Our starting design is a nanobody that sets its three CDR loops against a rhodanese domain-containing protein from Undibacterium.

Target: MEHMNQTEQTEQTKQIVSVAEFMRELSSANPPAVIDVRRRPAFEADSLQVVGAVWLDPEQVTNWAPALTQQQNVVVYCIKGHEVGINCASALNEAGIAARYLEGGLEAYKQAGGMLARRAG

Starting nanobody: QVQLVESGGGVVQTGDSLMLSCTVSGHISNNNLVGWFRQTPRKQREFVAAILGTIGLVIYGNSVKGRFTVSRDNAKNMVYLRMNSLKPEDTAVYFCAVIRFDSGPDPKESDVDYWGQGTQVTVSS

This is the structural model for those sequences.
């Protein structure tokens, strides 16, 4: 008798999150921790962030991913939900932190009318 | 404006534990760490530990890793430093600080926007 459920369950539930589901989760009693992983030039060029998000430099992911030891539910986003977000989510999962990336990134979130906050400075 | 008030310092013996508290008043950016530096009379302020409270990211200085724990109670606007296995080398004035975070592993004194007034910790032999 073989068990294959652990890997399958993790892969099915934790790879990607749609904007619609993400917005529902943000309004829930236990929202995910949200990390803005836009590369520094893109982050500096656009002061709008998903409400509650913290920017962490994706070029430093090997430093900060292991430091998130107390998190159990993380969503990362970049501009369009491609390479950077995928790589950061992967690094977090390798560090033992359940992480997903936002499909379509900040662009899709803005188009859906998601709540934003403006970063000072 | 931001104000930081430390408490919990004192005189303890080698091997003891001690907890420092920092009460934070005012608005702090989601990207600010709140944490601790320490200073001995002949040295620059050394980074000890900090937490990015909104997402629970913690950073420790090399000399305290494994012995100290930083935590935050956002509802009370408090940050704590639990110090275990204290050594005479931990004797210092401990400062609470609000630190701009650049995603790097080595918070610097030059990144601090606000300092507390400090609390003395003395560890006897």
């Amino acid at each position: 008798m073989e068990h294959m459920n652990q890997t399958e369950q993790t892969e099915q539930t934790k790879q990607i999150v749609s904007v619609a589901e993400f917005m529902r989760e943000l309004s829930s009693a236990n929202p995910p921790a949200v990390i803005d992983v836009r590369r520094r030039p893109a982050f500096e060029a656009d002061s709008l962030q998903v409400v509650g998000a913290v920017w962490l430099d994706p070029e430093q992911v090997t430093n900060w991913a292991p430091a998130l030891t107390q998190q159990q539910n993380v969503v990362v986003y970049c501009i369009k939900g491609h390479e950077v977000g995928i790589n950061c989510a992967s690094a977090l999962n390798e560090a033992g932190i359940a992480a997903r990336y936002l499909e379509g990134g900040l662009e899709a979130y803005k188009q859906a009318g998601g709540m934003l906050a403006r970063r000072a400075g | 404006q931001v104000q930081l008030v430390e408490s919990g310092g004192g005189v303890v013996q080698t091997g003891d534990s001690l907890m420092l508290s920092c009460t934070v008043s005012g608005h702090i950016s989601n990207n600010n760490l709140v944490g601790w530096f320490r200073q001995t009379p002949r040295k620059q302020r050394e980074f000890v530990a900090a937490i990015l409270g909104t997402i629970g990211l913690v950073i420790y200085g090399n000399s305290v890793k494994g012995r100290f724990t930083v935590s935050r109670d956002n509802a009370k606007n408090m940050v704590y430093l639990r110090m275990n296995s204290l050594k005479p080398e931990d004797t210092a004035v401990y400062f609470c600080a609000v630190i701009r975070f650049d995603s790097g592993p080595d918070p610097k004194e030059s990144d601090v926007d606000y300092w507390g007034q400090g609390t003395q910790v003395t560890v006897s032999s």

Numbering is sequential along each chain, and residues are the binder's unless assigned to the target. Structures and binding outcomes here are all predictions, with no experiment behind them.

In CDR1, Asn31 hydrogen-bonds to the backbone of target Trp55. CDR2 lays Leu52, Ile55 and Leu57 on a hydrophobic patch formed by target Ala33, Val54, Leu56, Ala67 and Leu68. In CDR3, Phe101 meets target Leu56, while Ser103, Gly104 and Pro105 gather around target Asn63. Each variant is compared with the best design so far, the parent sequence.

Q: Does N30H+N31W favour or disfavour binding?

A: It strongly disfavours predicted binding, and no reliable pose emerges. Asn30 only brushes the target, but tryptophan may be too bulky to replace Asn31 at the backbone of target Trp55.

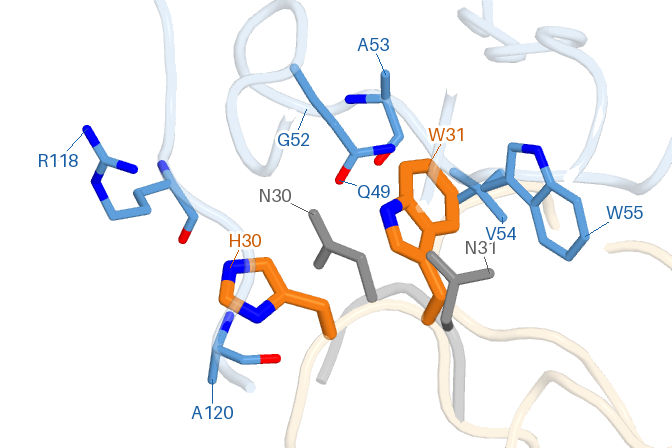
N30H+N31W overlaid on the parent's pose near target Val54 and Trp55, with old side chains gray, new ones orange and target residues blue. Only one of the repeated predictions is pictured each time, with dashes for its possible hydrogen bonds; the description keeps to bonds found in a majority of the models.

Q: True or false: I55V+L57V+D102G binds less tightly than the parent sequence?

A: True, far less tightly by prediction, with no dependable pose. The shorter valines may fall short of the hydrophobic patch, and glycine removes an acid near target Arg40.

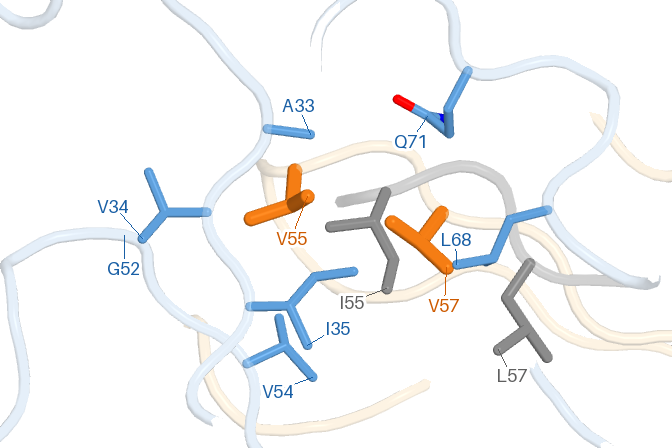
I55V and L57V beside target Ala33, Val54 and Leu68.

Q: Could L52M+L57N+D102V cost the binder some grip?

A: Yes, the modelled grip loosens sharply, leaving placement uncertain. Polar asparagine seems a poor substitute for Leu57 against target Leu56 and Leu68, though any of the three mutations could be responsible.

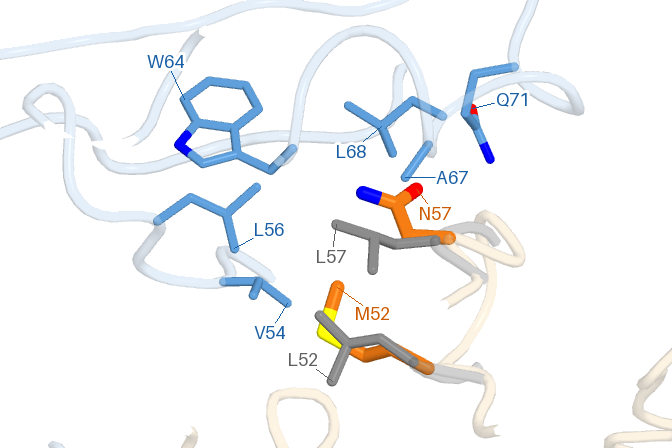
L52M and L57N overlaid on the parent's pose near target Val54, Leu56 and Leu68.

Q: Could D102N+S103G+P105S give a tighter hold?

A: No, a much looser hold is predicted, without a settled pose. Glycine lacks the hydroxyl that Ser103 offers the backbone of target Asp57, and losing proline may also slacken the loop.

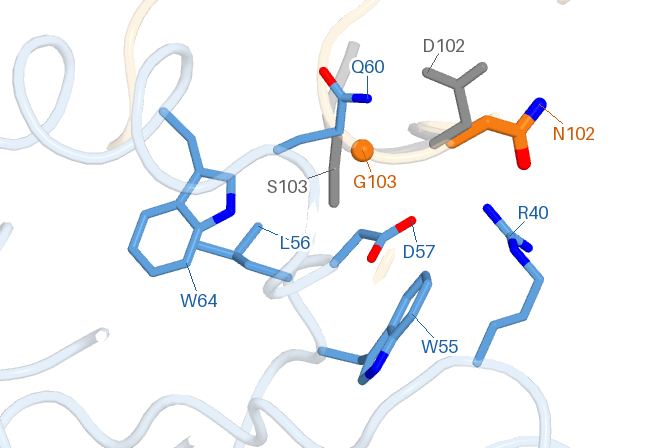
D102N and S103G near target Arg40, Asp57 and Gln60.

Q: Does N31Q+L57E+D102T push affinity up or down?

A: Predicted affinity goes far down, and the complex is unresolved. Glutamate puts a charge where Leu57 meets hydrophobic side chains, a plausible but unisolated cost.

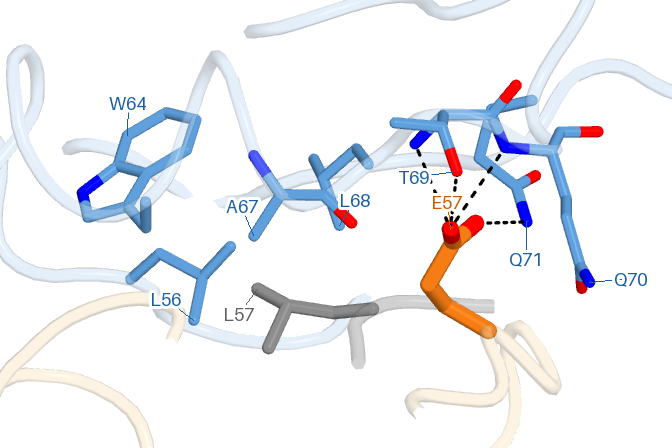
L57E beside target Leu56, Ala67 and Leu68.

Q: Is T54V+L57Y an improvement or a regression?

A: A regression in predicted binding. Position 54 remains peripheral, while Tyr57 trades target Leu56 for Trp64. Ser103 and Gly104 lose their backbone hydrogen bonds to target Asn63, perhaps because the ring shifts the fit.

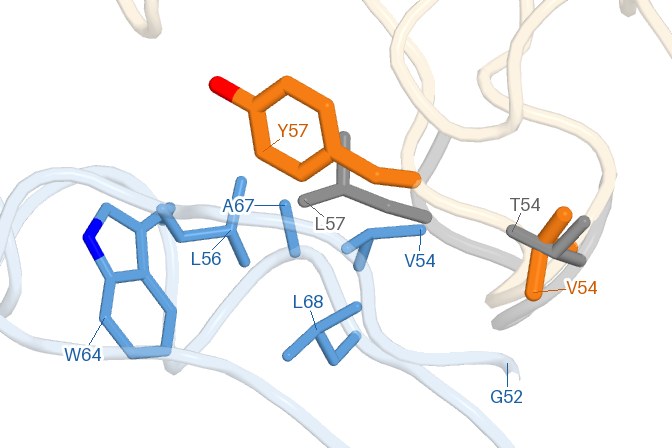
T54V+L57Y near target Val54, Trp64 and Leu68.

Q: Does S103D+P105R favour or disfavour binding?

A: It heavily disfavours computed binding, and no convincing pose remains. Ser103 lies against target Asp57, so an aspartate there may be repelled.

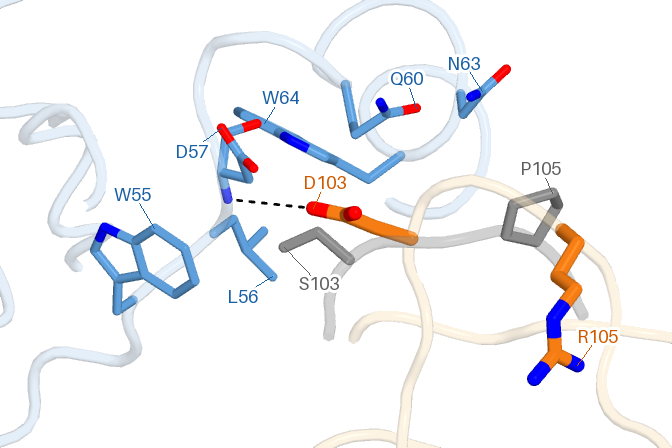
S103D+P105R near target Asp57, Gln60 and Asn63.

Q: True or false: F101I+G104S binds less tightly than the parent sequence?

A: True, predicted binding is far weaker and the placement unclear. Isoleucine may not replace the ring on target Leu56, and serine may disturb the backbone geometry that lets Gly104 bond to target Asn63.

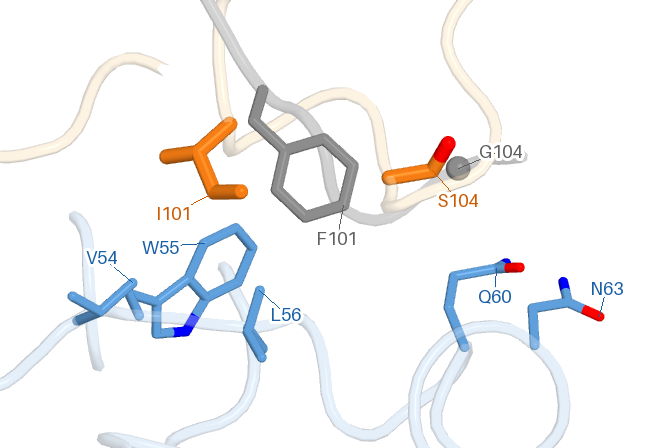
F101I+G104S near target Leu56 and Asn63.

Q: Could L52E+V58G+S103T cost the binder some grip?

A: Yes, much of the predicted grip goes, along with any trustworthy pose. Glutamate brings charge beside target Val54, glycine may loosen the backbone pairing with target Ala67, and threonine could crowd position 103.

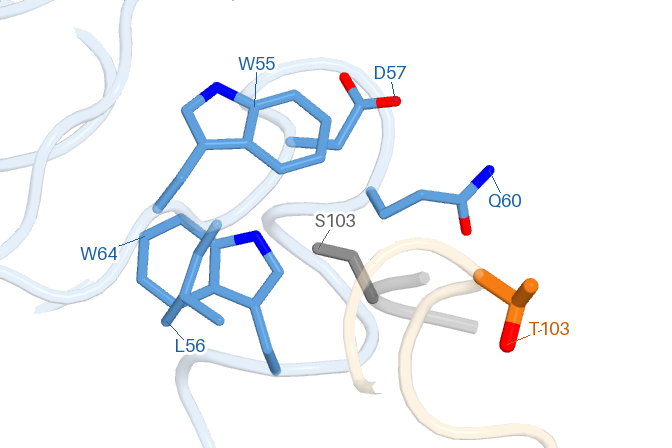
S103T overlaid on the parent's pose near target Asp57 and Gln60.

Q: Could N31Q+I55L+P105F give a tighter hold?

A: Yes, a tighter hold is predicted, and this becomes the parent sequence. Gln31 keeps the hydrogen bond to target Trp55 and now also lies against that residue. Leu55 exchanges target Ala33 for Ile35 and Leu56, while Phe105 extends beyond target Asn63 to Trp64 and Ala67. The broader nonpolar contact apparently outweighs losing both backbone bonds to target Asn63 and the packing of Leu52.

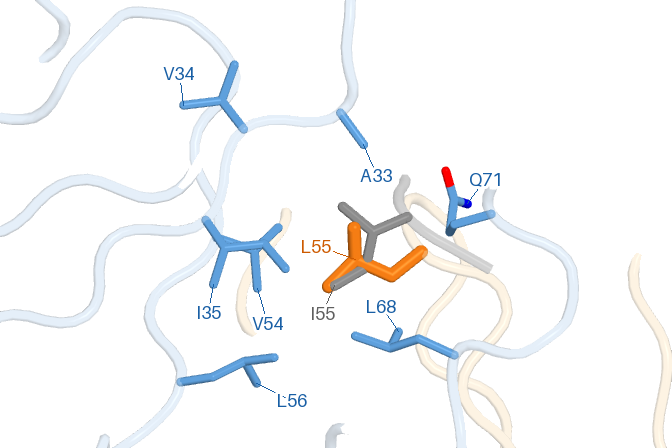
I55L among target Ile35, Val54, Leu56 and Leu68.

Q: Does L52N+G53P+L57M push affinity up or down?

A: Up, by prediction, so all three carry forward. Flexible, nonpolar Met57 reaches target Leu56, where the parent's leucine meets Trp64, and Thr54 settles onto target Val54. Position 52 stays marginal. Pro53 makes no lasting contact but might stiffen the loop.

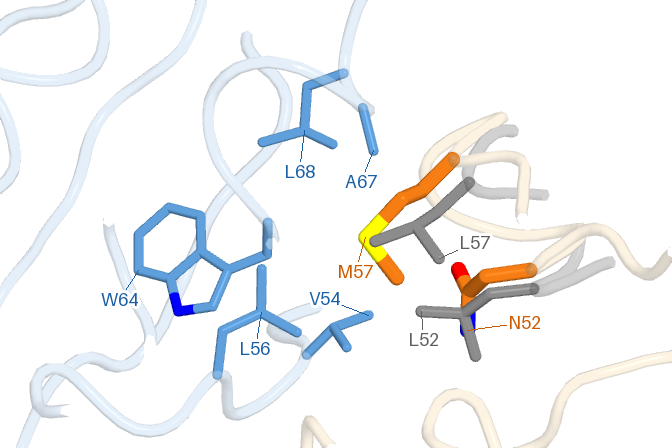
L52N and L57M near target Val54, Leu56 and Leu68.

Q: Is L55I+S103R+F105Y an improvement or a regression?

A: A large predicted regression. Ile55 gives up target Ile35 and Leu56 for Ala33, Arg103 loses the serine's contacts, and Tyr105 retains only target Asn63. The parent's salt bridge from Asp102 to target Arg40 also breaks. Arginine evidently gains nothing from the nearby target Asp57, perhaps because it is too long.

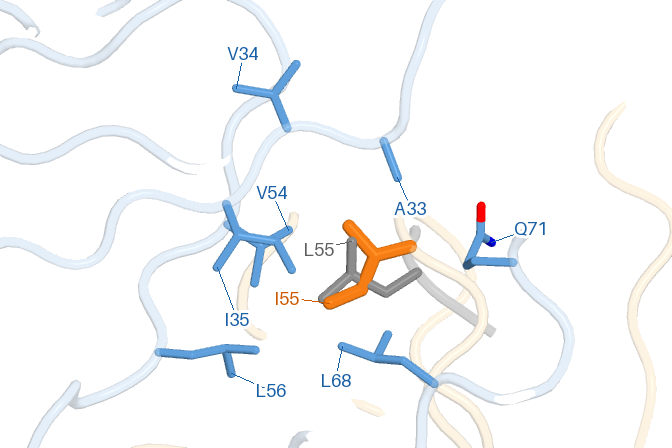
L55I among target Ala33, Ile35 and Leu56.

Q: Does G56L+M57V+F105M favour or disfavour binding?

A: It disfavours modelled binding. Leu56 gains packing on target Ile35, Val54 and Gln71, but its neighbours Thr54 and Leu55 lose contacts. Short Val57 only grazes the patch, and Met105 lets go of target Asn63. New contacts can come at the expense of old ones.

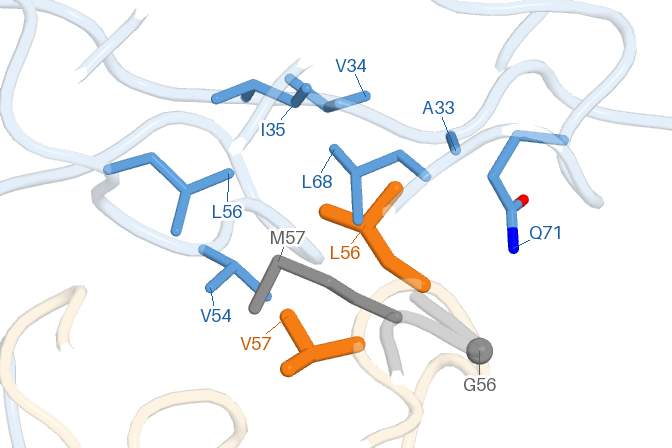
G56L and M57V near target Ile35, Val54 and Leu68.

Q: True or false: V58T+S103N binds less tightly than the parent sequence?

A: False; it is predicted to bind more tightly and becomes the new parent. Position 58 skims target Ala67 either way. Asn103 keeps the backbone bond to target Asp57, adds one to target Trp55 and nestles against target Leu56. An amide can both donate and accept hydrogen bonds, which probably suits this exposed backbone. Phe105 shifts from target Ala67 to Gln60.

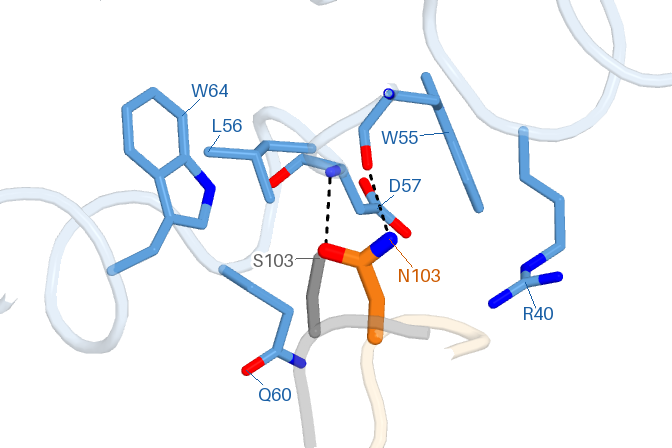
S103N beside target Trp55, Leu56 and Asp57.

Q: Could N52S+F101P+F105L cost the binder some grip?

A: Yes, the computed grip loosens greatly. Ser52 loses a faint contact, Pro101 leaves target Leu56, and Leu105 holds only target Trp64. Asp102 and Asn103 each lose a hydrogen bond, suggesting that the two rings support the whole loop. A new bond from Asn30 to target Ala53 does not compensate.

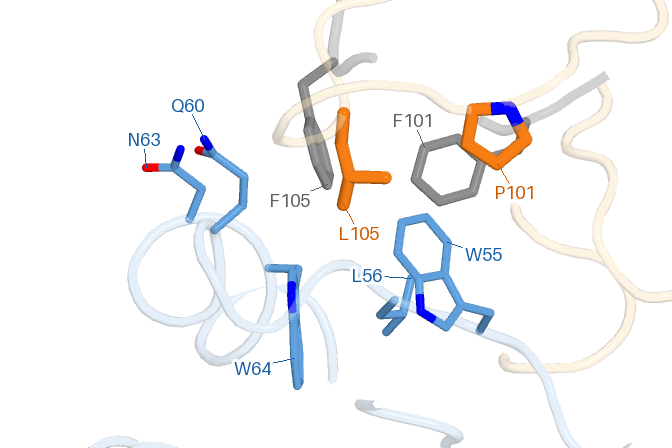
F101P and F105L near target Leu56, Asn63 and Trp64.

Q: Could L55H+D102W+F105Q give a tighter hold?

A: No, the expected hold is far looser, with no credible pose. Polar side chains replace two hydrophobic anchors, and tryptophan cannot form a salt bridge with target Arg40.

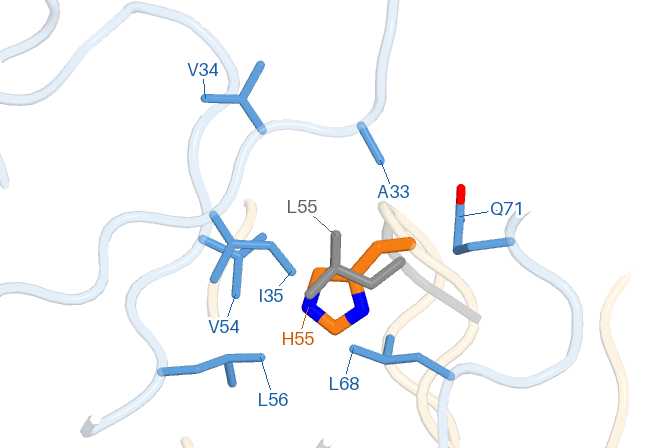
L55H overlaid on the parent's pose among target Ile35, Val54 and Leu68.

Q: Does D102W+F105N push affinity up or down?

A: Steeply down, by prediction. Trp102 abandons target Arg40 for Trp64, and Asn105 keeps none of the ring's contacts. Leu55, Phe101 and Asn103 also lose interactions, which small gains in CDR1 fail to offset.

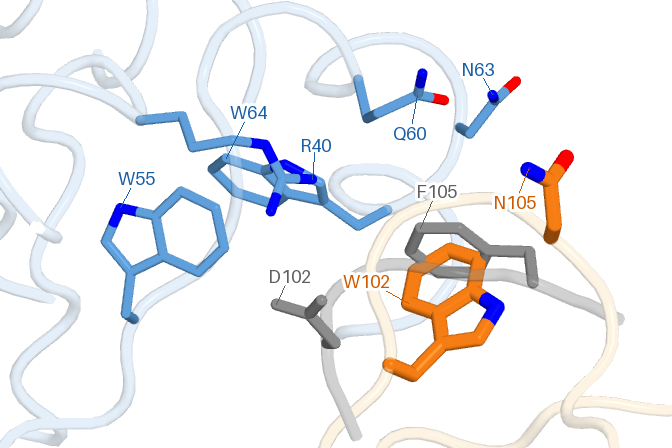
D102W+F105N near target Arg40, Asn63 and Trp64.

The best design overall carries N31Q+L52N+G53P+I55L+L57M+V58T+S103N+P105F. It is predicted to bind far better than the start, through a confidently modelled interface.

Final nanobody: QVQLVESGGGVVQTGDSLMLSCTVSGHISNQNLVGWFRQTPRKQREFVAAINPTLGMTIYGNSVKGRFTVSRDNAKNMVYLRMNSLKPEDTAVYFCAVIRFDNGFDPKESDVDYWGQGTQVTVSS

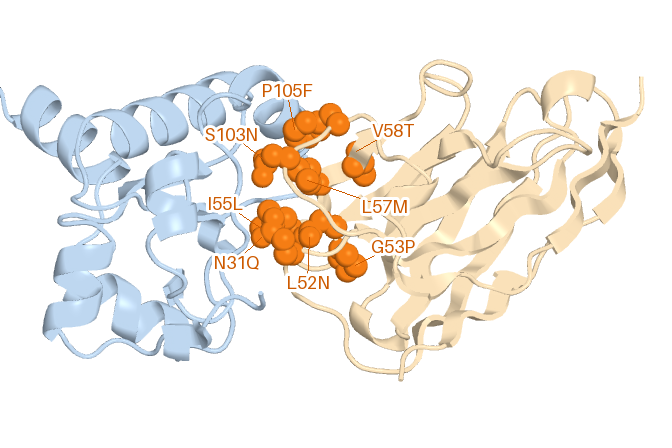
The final complex, with the target pale blue, the binder pale orange and side chains that differ from the start as orange spheres.

What does this target want? Because mutations come in groups, each preference is an inference. The predictions favour long, nonpolar side chains in CDR2: Leu55 on target Ile35, Val54, Leu56 and Leu68, and Met57 on target Leu56, Trp64, Ala67 and Leu68. They favour phenylalanine at 101, against target Leu56, and at 105, across target Gln60, Asn63 and Trp64. The polar anchors are Gln31 and Asn103, whose amides bond to the backbone of target Trp55 (and Asp57 for Asn103), together with Asp102, which pairs with target Arg40.

The predictions argue against short or polar side chains at 55 and 57, charge at 103, and giving up either phenylalanine or the acid at 102. Added bulk at 31 or 56 also looks risky.